Point mutations in a nanobody directed at ribosomal protein uS15

Target, bacterial small ribosomal subunit protein uS15: MVMTAAQKSQVIEEHKKHEGDTGSPEVQVALLTARIEYLTGHFKTHTKDYHSRTGLLKLVGQRRKLLNYLKKVDVQRYRDLIAKLGIRK

Starting nanobody (VHH), the binder: EVQLVESGGGLVQTGGSLRLSCTASGSISSFIVMGWYRQVPGTQYELVAGISSRGSIFYEDSVKGRFTISRDNAKNTLYLQMNSLKPEDTGMYYCAGLLRKSTRISWGQGTQVTVSS

Predicted starting complex, target first:
């Protein structure tokens, strides 16, 4: 894992729906977003690590699935989350 | 911001072929990685094929040997050649790319592929 425990804890605190929540769509999307951002920054400085780029594409697909699920079940939570995280589409 | 537009979808018989195109409004070298995804209604987005800026290629097991991903930097276009199509390949196909200088992901609007038996 390229994220630190402190980074994960901050993301969870900012997005949890209740104390102890580590599994809600908001928390999962936020963690995926942080991982995508971290890996994107990593690849700018470690340009030869191309085998892990398929993993990045899988994270992108996983995030889109969760976003579409959230949009289906609660469009306002979806809109709040994408605005908070700066995600489009 | 780089826009992606898919084309080439359509109705085709089992065993047929289609070539999907994904044309970028800017240079596709701006993406560190690009891929084709498909979605059948009621299912998750499946990464079908991916290609990195340096040419590393990934295929989902169910499409290996039948689909070929490629790109043409001069035309700013990503391709998916789909051969030996099966009804199970039916779905909405999306092109997506992750920009080198940002965390933004560009998604196309999708192109429908329908494979009849």
């Amino acid at each position: 894992m390229v994220m630190t425990a402190a980074q994960k804890s901050q993301v969870i605190e900012e997005h949890k729906k209740h104390e102890g929540d580590t599994g809600s769509p908001e928390v999962q999307v936020a963690l995926l977003t942080a991982r995508i951002e971290y890996l994107t920054g990593h690849f700018k400085t470690h340009t030869k690590d191309y085998h892990s780029r398929t993993g990045l594409l899988k994270l992108v697909g996983q995030r889109r699935k969760l976003l579409n699920y959230l949009k289906k079940v609660d469009v306002q939570r979806y809109r709040d989350l994408i605005a908070k995280l700066g995600i489009r589409k | 911001e780089v826009q992606l537009v898919e084309s080439g979808g359509g109705l085709v018989q089992t065993g047929g072929s289609l070539r999907l195109s994904c044309t970028a409004s800017g240079s596709i070298s701006s993406f560190i990685v690009m891929g084709w995804y498909r979605q059948v209604p009621g299912t998750q987005y499946e990464l079908v094929a991916g290609i990195s800026s340096r040419g590393s290629i990934f295929y989902e097991d169910s499409v290996k040997g039948r689909f070929t991903i490629s790109r043409d930097n001069a035309k700013n276009t990503l391709y998916l050649q789909m051969n030996s199509l099966k009804p199970e390949d039916t779905g909405m196909y999306y092109c997506a790319g992750l920009l080198r200088k940002s965390t933004r992901i560009s998604w196309g609007q999708g192109t429908q592929v329908t494979v009849s038996s």

The site is a largely helical surface running from about T40 to N68 of the target, together with the loop from G86 to R88. It mixes hydrophobic side chains with many lysines and arginines. All structures and binding outcomes here are computed, not measured. Residues are numbered sequentially along each chain, not by an antibody scheme, and every mutation is in the binder. Each mutant is built on, and compared with, the best design so far, called the baseline. The first baseline is the starting nanobody, which cannot be placed on the target with confidence.

The mutation S52->K, in CDR2, is a predicted setback. Neither the serine nor the lysine version settles into a reliable complex, so no contact can be blamed. A long, positive side chain may simply be a poor match for so basic a target. The serine stays.

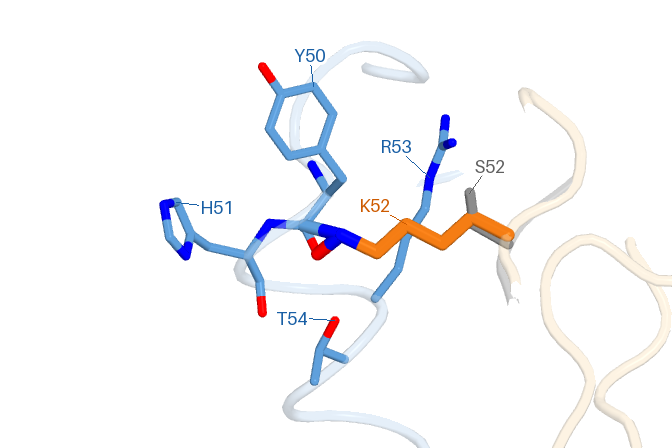
Binder mutation S52->K near target Y50, H51, R53 and T54, with the old side chain gray, the new one orange and target residues blue, as in all the close-ups. Only one of the repeated predictions is pictured each time, with dashes for its possible hydrogen bonds; some don't hold up in repeat predictions, and the text doesn't count them.

The binder bearing R100->Y, in CDR3, is predicted to perform about like the baseline. An aromatic ring replaces a positive charge, but the binder's position is uncertain both before and after, leaving no contacts to interpret. The mutation is not kept.

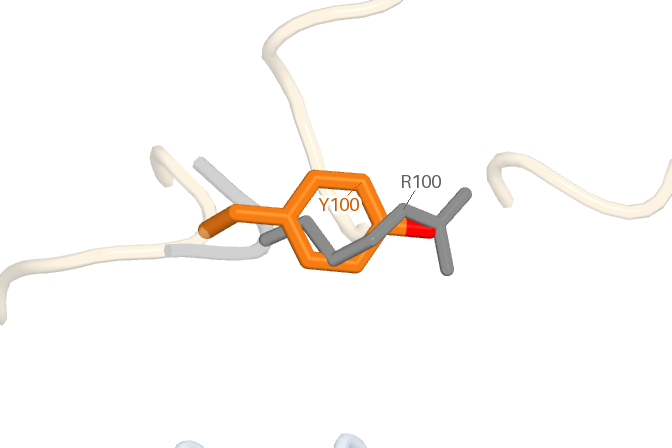
Binder mutation R100->Y, with no target residue near enough to be drawn.

The R54->I mutant, altered in CDR2, is expected to associate with the target about as readily as the baseline. Exchanging this arginine for a branched hydrocarbon again leaves the complex poorly defined. Removing a positive charge is evidently not enough in itself, and the arginine stays.

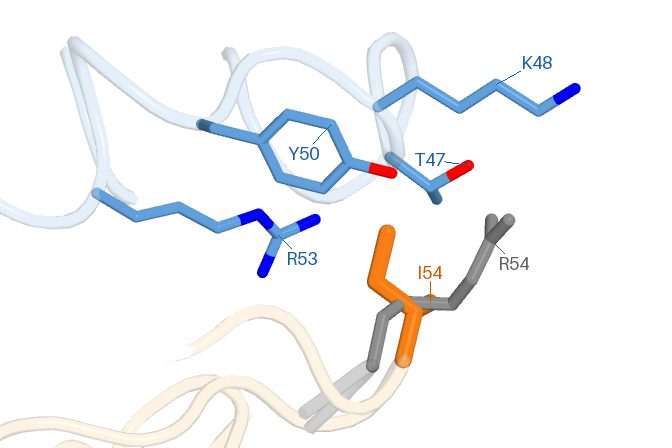
Binder mutation R54->I near target T47, K48, Y50 and R53.

The predicted consequence of R104->Q, in CDR3, is stronger binding. Where the arginine version had no dependable placement, the mutant takes up a defined position, with Q104 hydrogen bonded to the backbone of target G86. That loop also carries target R88, so a neutral amide probably approaches it more easily than another positive charge can. This mutant becomes the baseline.

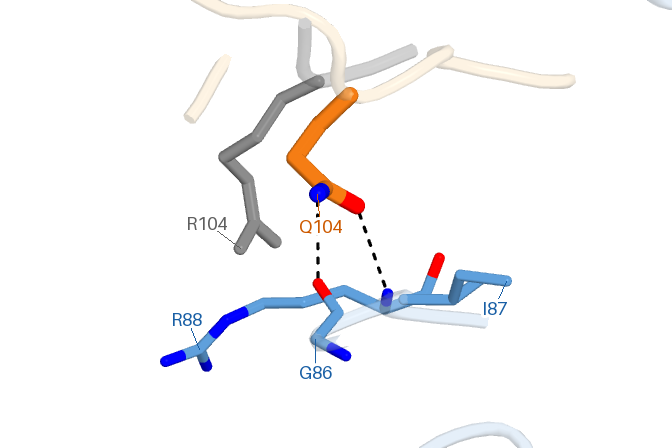
Binder mutation R104->Q beside target G86, I87 and R88.

In CDR2, S52->R is a large predicted setback. The baseline's serine just grazes target R53, and with arginine in its place the complex is no longer well defined. As with lysine earlier, the likely trouble is a long, positive side chain, here brought up against a target arginine. The mutation is discarded.

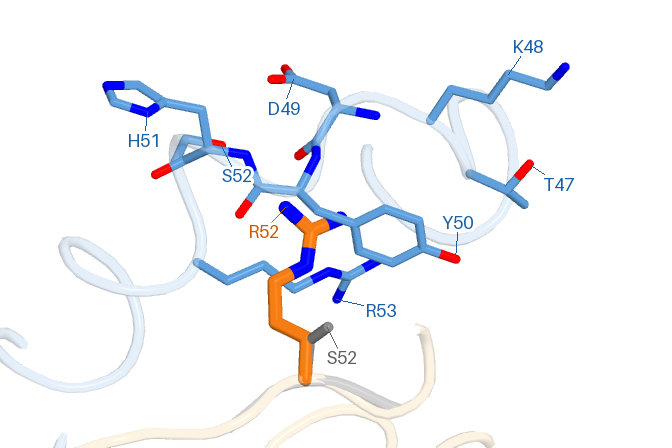
Binder mutation S52->R, laid onto the earlier design's pose, with target residues T47 through R53.

The binder bearing G50->K, also in CDR2, is predicted to fall far below the baseline. The glycine makes only slight contact with target L57, and the lysine mutant cannot be placed reliably. Glycine has no side chain, so lysine probably forces both bulk and charge into a tight spot beside a hydrophobic residue. The glycine stays.

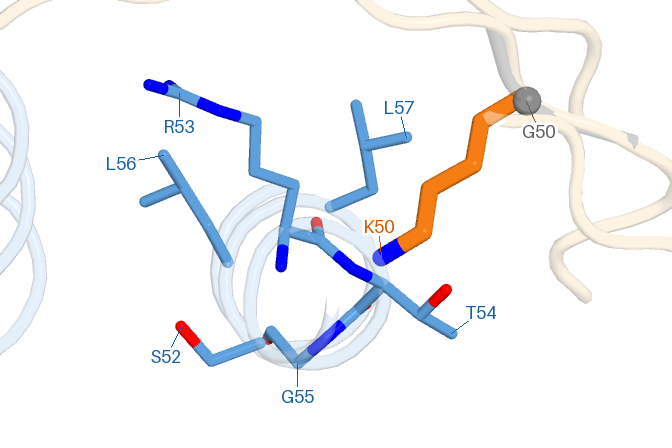
Binder mutation G50->K, laid onto the earlier design's pose, with target residues S52 through L57.

The T103->W mutant, altered in CDR3, is expected to associate far less readily than the baseline. The threonine rests against target E37 and T40, whereas tryptophan leaves the binder without a clear position. Its large, rigid ring may not fit where a small polar side chain lies against the helix. The mutation is dropped.

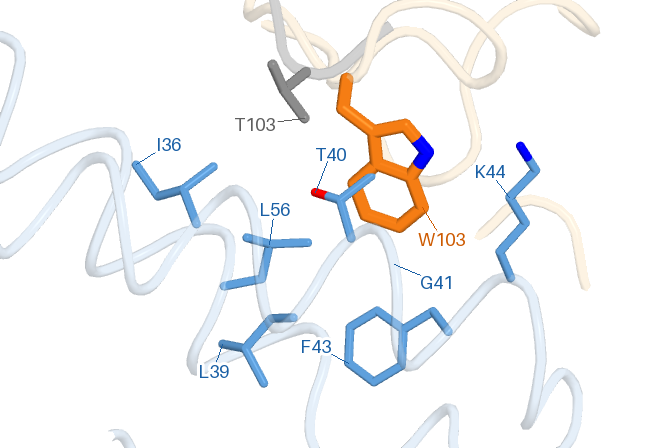
Binder mutation T103->W, laid onto the earlier design's pose, near target I36, T40, F43, K44 and L56.

The modelled consequence of R54->S is essentially unchanged binding. The CDR2 arginine lies against target Y50, while the much shorter serine only brushes target T47. Elsewhere, binder V33 loses its contact with target R53. That these losses cost so little, together with the neutral isoleucine result, suggests that position 54 contributes little. The baseline stands.

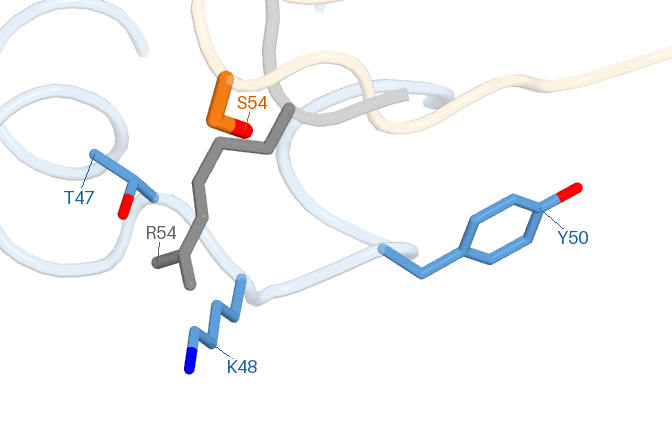
Binder mutation R54->S near target T47, K48 and Y50.

Next door in CDR2, S53->N is predicted to be a neutral change. The serine has no consistent contact with the target, and the slightly longer asparagine just reaches target R53. Binder V33 again loses touch with that arginine. The position appears to lie at the edge of the interface, and the mutation is not kept.

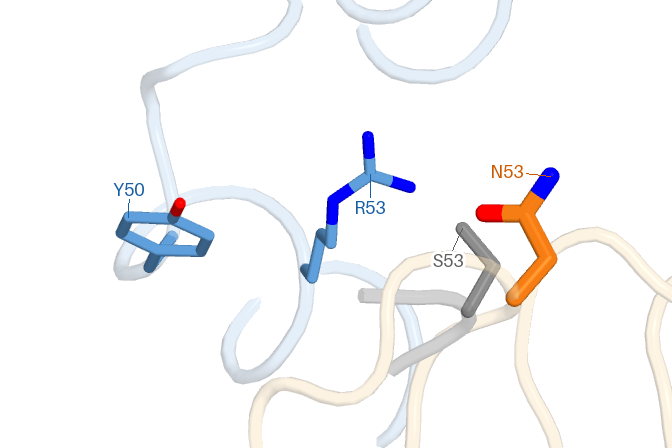
Binder mutation S53->N near target Y50 and R53.

The binder bearing V33->L, in CDR1, is predicted to outperform the baseline. Valine sits against target R53 and L57. Leucine, one carbon longer, keeps those contacts and also reaches target L56, while binder S56 gains a hydrogen bond to target R53. The leucine probably fills out a hydrophobic patch formed by the target's leucines and the hydrocarbon stem of its arginine. This mutant, which also carries Q104, becomes the baseline.

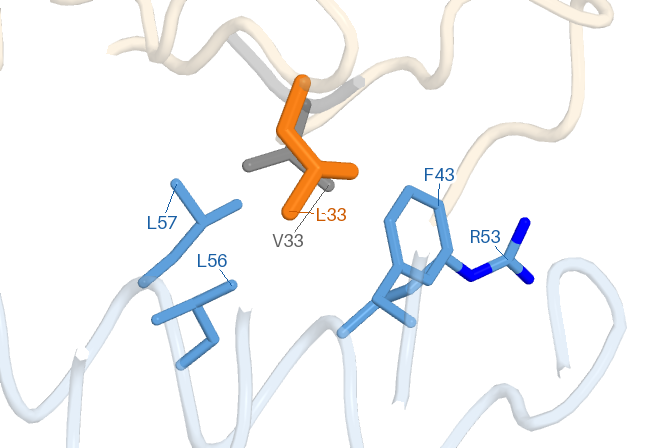
Binder mutation V33->L among target F43, R53, L56 and L57.

The F58->M mutant, altered in CDR2, is expected to associate about as readily as the baseline. The phenylalanine ring covers target T54 and L57, while methionine retains only T54. A flexible hydrophobic side chain seems an adequate substitute despite the lost contact, but it offers no gain, and phenylalanine stays.

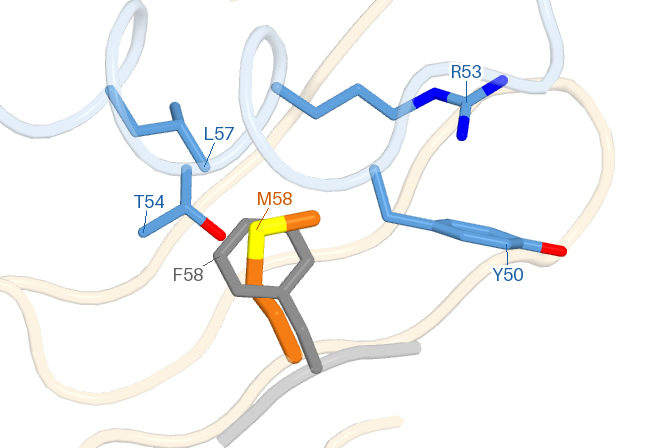
Binder mutation F58->M near target Y50, R53, T54 and L57.

The predicted consequence of L33->G is greatly weakened binding. Glycine removes the side chain that nestled against target R53, L56 and L57, and the complex loses its defined arrangement. The order at this position, leucine over valine with glycine far behind, suggests that filling the hydrophobic patch matters, although glycine may also loosen CDR1. The leucine is retained.

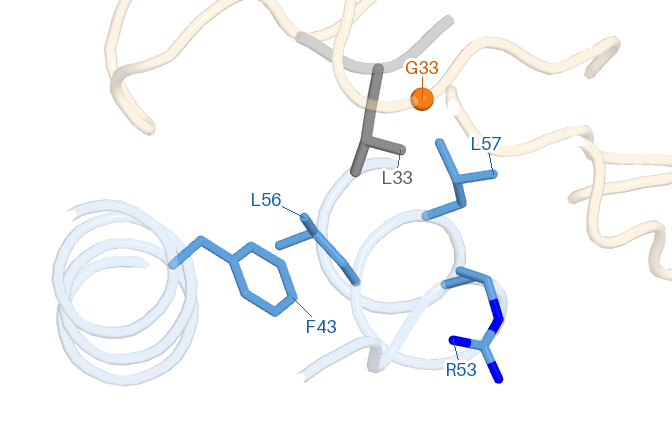
Binder mutation L33->G among target F43, R53, L56 and L57.

Made on the baseline containing L33, S52->R is once more a large predicted setback. The serine now lightly touches target F43 as well as R53, and the arginine mutant again has no trustworthy placement. Better packing nearby does not rescue it, consistent with a cramped position next to a positive charge. The serine stays.

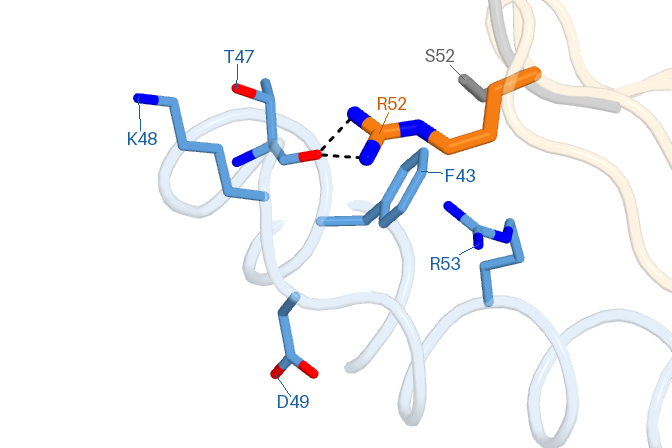
Binder mutation S52->R near target F43, T47, K48, D49 and R53.

The binder bearing I105->L, in CDR3, is predicted to do far worse than the baseline. Isoleucine presses against target V60, but with leucine no reliable complex emerges. The contacts do not explain so large an effect from an isomer. Isoleucine branches closer to the backbone, which may matter for the fit or for the shape of the loop. The mutation is discarded.

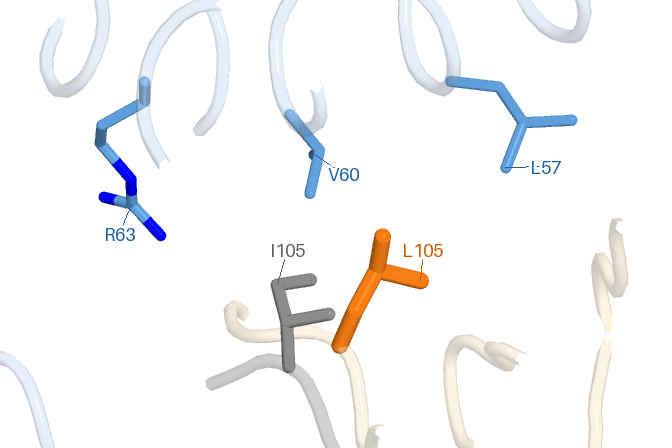
Binder mutation I105->L near target L57, V60 and R63.

The T103->N mutant is expected to associate more readily than the baseline. Threonine contacts target E37 and T40. Asparagine gives up E37, keeps T40 and forms a hydrogen bond to target K44. Elsewhere, binder I32 comes to rest against target K44, the backbone of binder I57 gains a hydrogen bond to target R53, and binder L98 loses contact with target L56. A compact amide can probably engage the lysine without the crowding suspected for tryptophan, though the other adjustments may share the credit. This mutant becomes the baseline, now carrying L33, N103 and Q104.

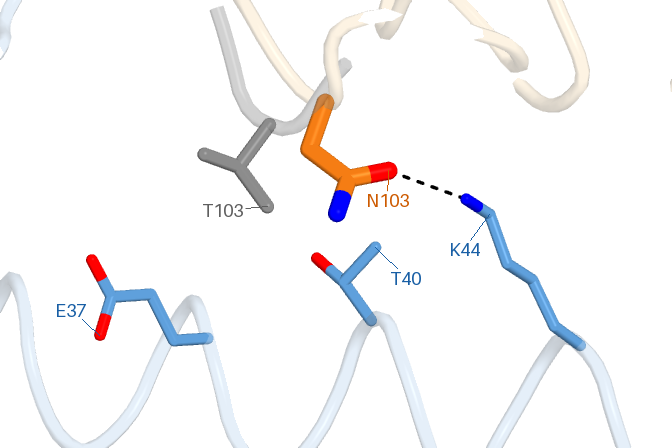
Binder mutation T103->N beside target E37, T40 and K44.

The computed consequence of Q104->R, which restores the original residue, is weaker binding. Glutamine hydrogen bonds to the backbone of target G86 and R88 and lies against R88. Arginine still touches R88 but loses those bonds and sets like charges close together. The backbone hydrogen bond from binder I57 to target R53 also disappears. The reversal supports the inference that this target loop prefers a neutral hydrogen-bonding partner, and glutamine stays.

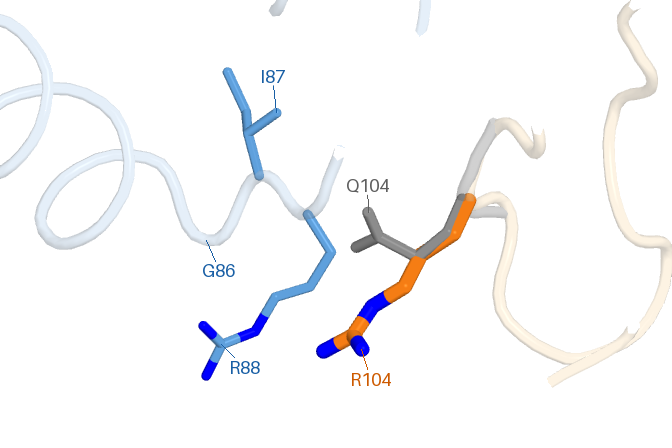
Binder mutation Q104->R beside target G86, I87 and R88.

Made on the baseline containing N103, F58->M is again predicted to be a neutral change. Phenylalanine here spans target R53, T54 and L57, whereas methionine only skims T54, and the backbone bond between binder I57 and target R53 is lost. The contacts would suggest a penalty and do not explain its absence. Phenylalanine is retained.

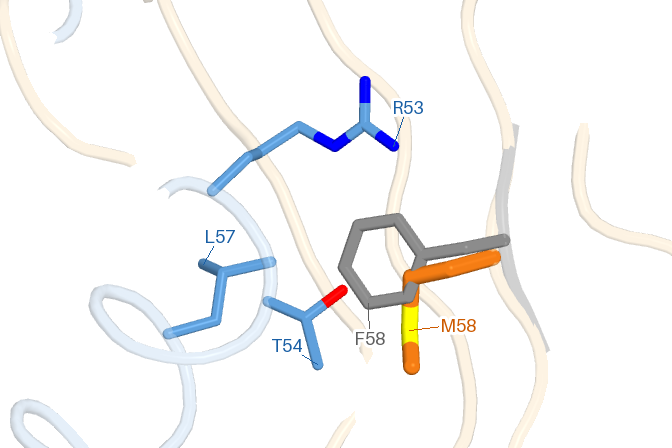
Binder mutation F58->M near target R53, T54 and L57.

The binder bearing G35->D, in CDR1, is predicted to fall far short of the baseline. The glycine has no steady contact with the target, yet aspartate leaves the binder without a dependable position, so no lost contact at this residue accounts for the result. A charged side chain may be poorly tolerated near target L57, or may disturb the nanobody's own packing. The mutation is dropped.

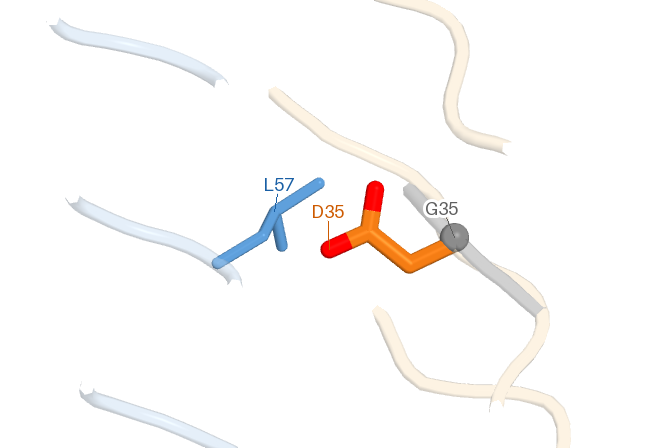
Binder mutation G35->D, laid onto the earlier design's pose, near target L57.

The best design overall combines V33->L, T103->N and R104->Q. It is predicted to bind far better than the starting nanobody, and its modelled interface is moderately confident.

Final design: EVQLVESGGGLVQTGGSLRLSCTASGSISSFILMGWYRQVPGTQYELVAGISSRGSIFYEDSVKGRFTISRDNAKNTLYLQMNSLKPEDTGMYYCAGLLRKSNQISWGQGTQVTVSS

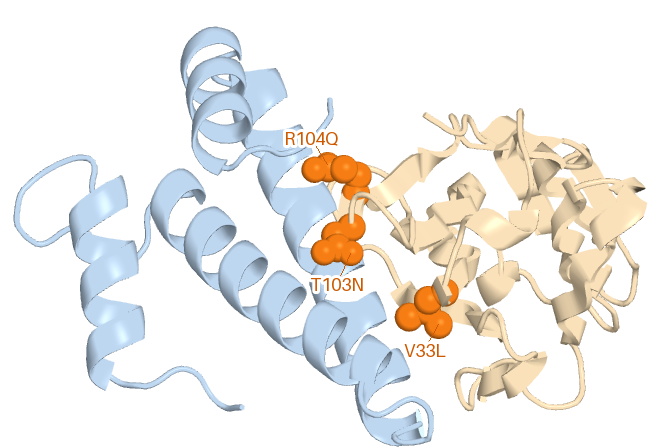
The whole final complex, with the target pale blue, the binder pale orange and the side chains that differ from the start shown as orange spheres.

For this target, the predictions favor hydrophobic packing along the helix that carries R53, L56, L57 and V60, with neutral hydrogen-bonding groups facing the positive residues around it. In the binder, that means leucine at 33 against target R53, L56 and L57, and isoleucine specifically at 105 against target V60. It also means asparagine at 103 for target K44 and glutamine at 104 for the backbone of target G86 and R88. Binder S56 and the backbone of binder I57 add hydrogen bonds to target R53.

The binder's framework extends the modelled interface. Its Y37, L47 and W107 cover the target from L57 to R64, and its Y45 hydrogen bonds to target R64 and N68. None of these was mutated, so their importance is untested. Binder positions 53, 54 and 58 tolerate the replacements tried, without gaining from them.

The predictions favor keeping the binder small where it appears to fit closely, with glycine at 35 and 50 and serine at 52. They disfavor long positive side chains at 50, 52 and 104, tryptophan at 103, and removal of the side chain at 33. They also disfavor aspartate at 35, a reminder that a basic target does not welcome a negative charge at every position.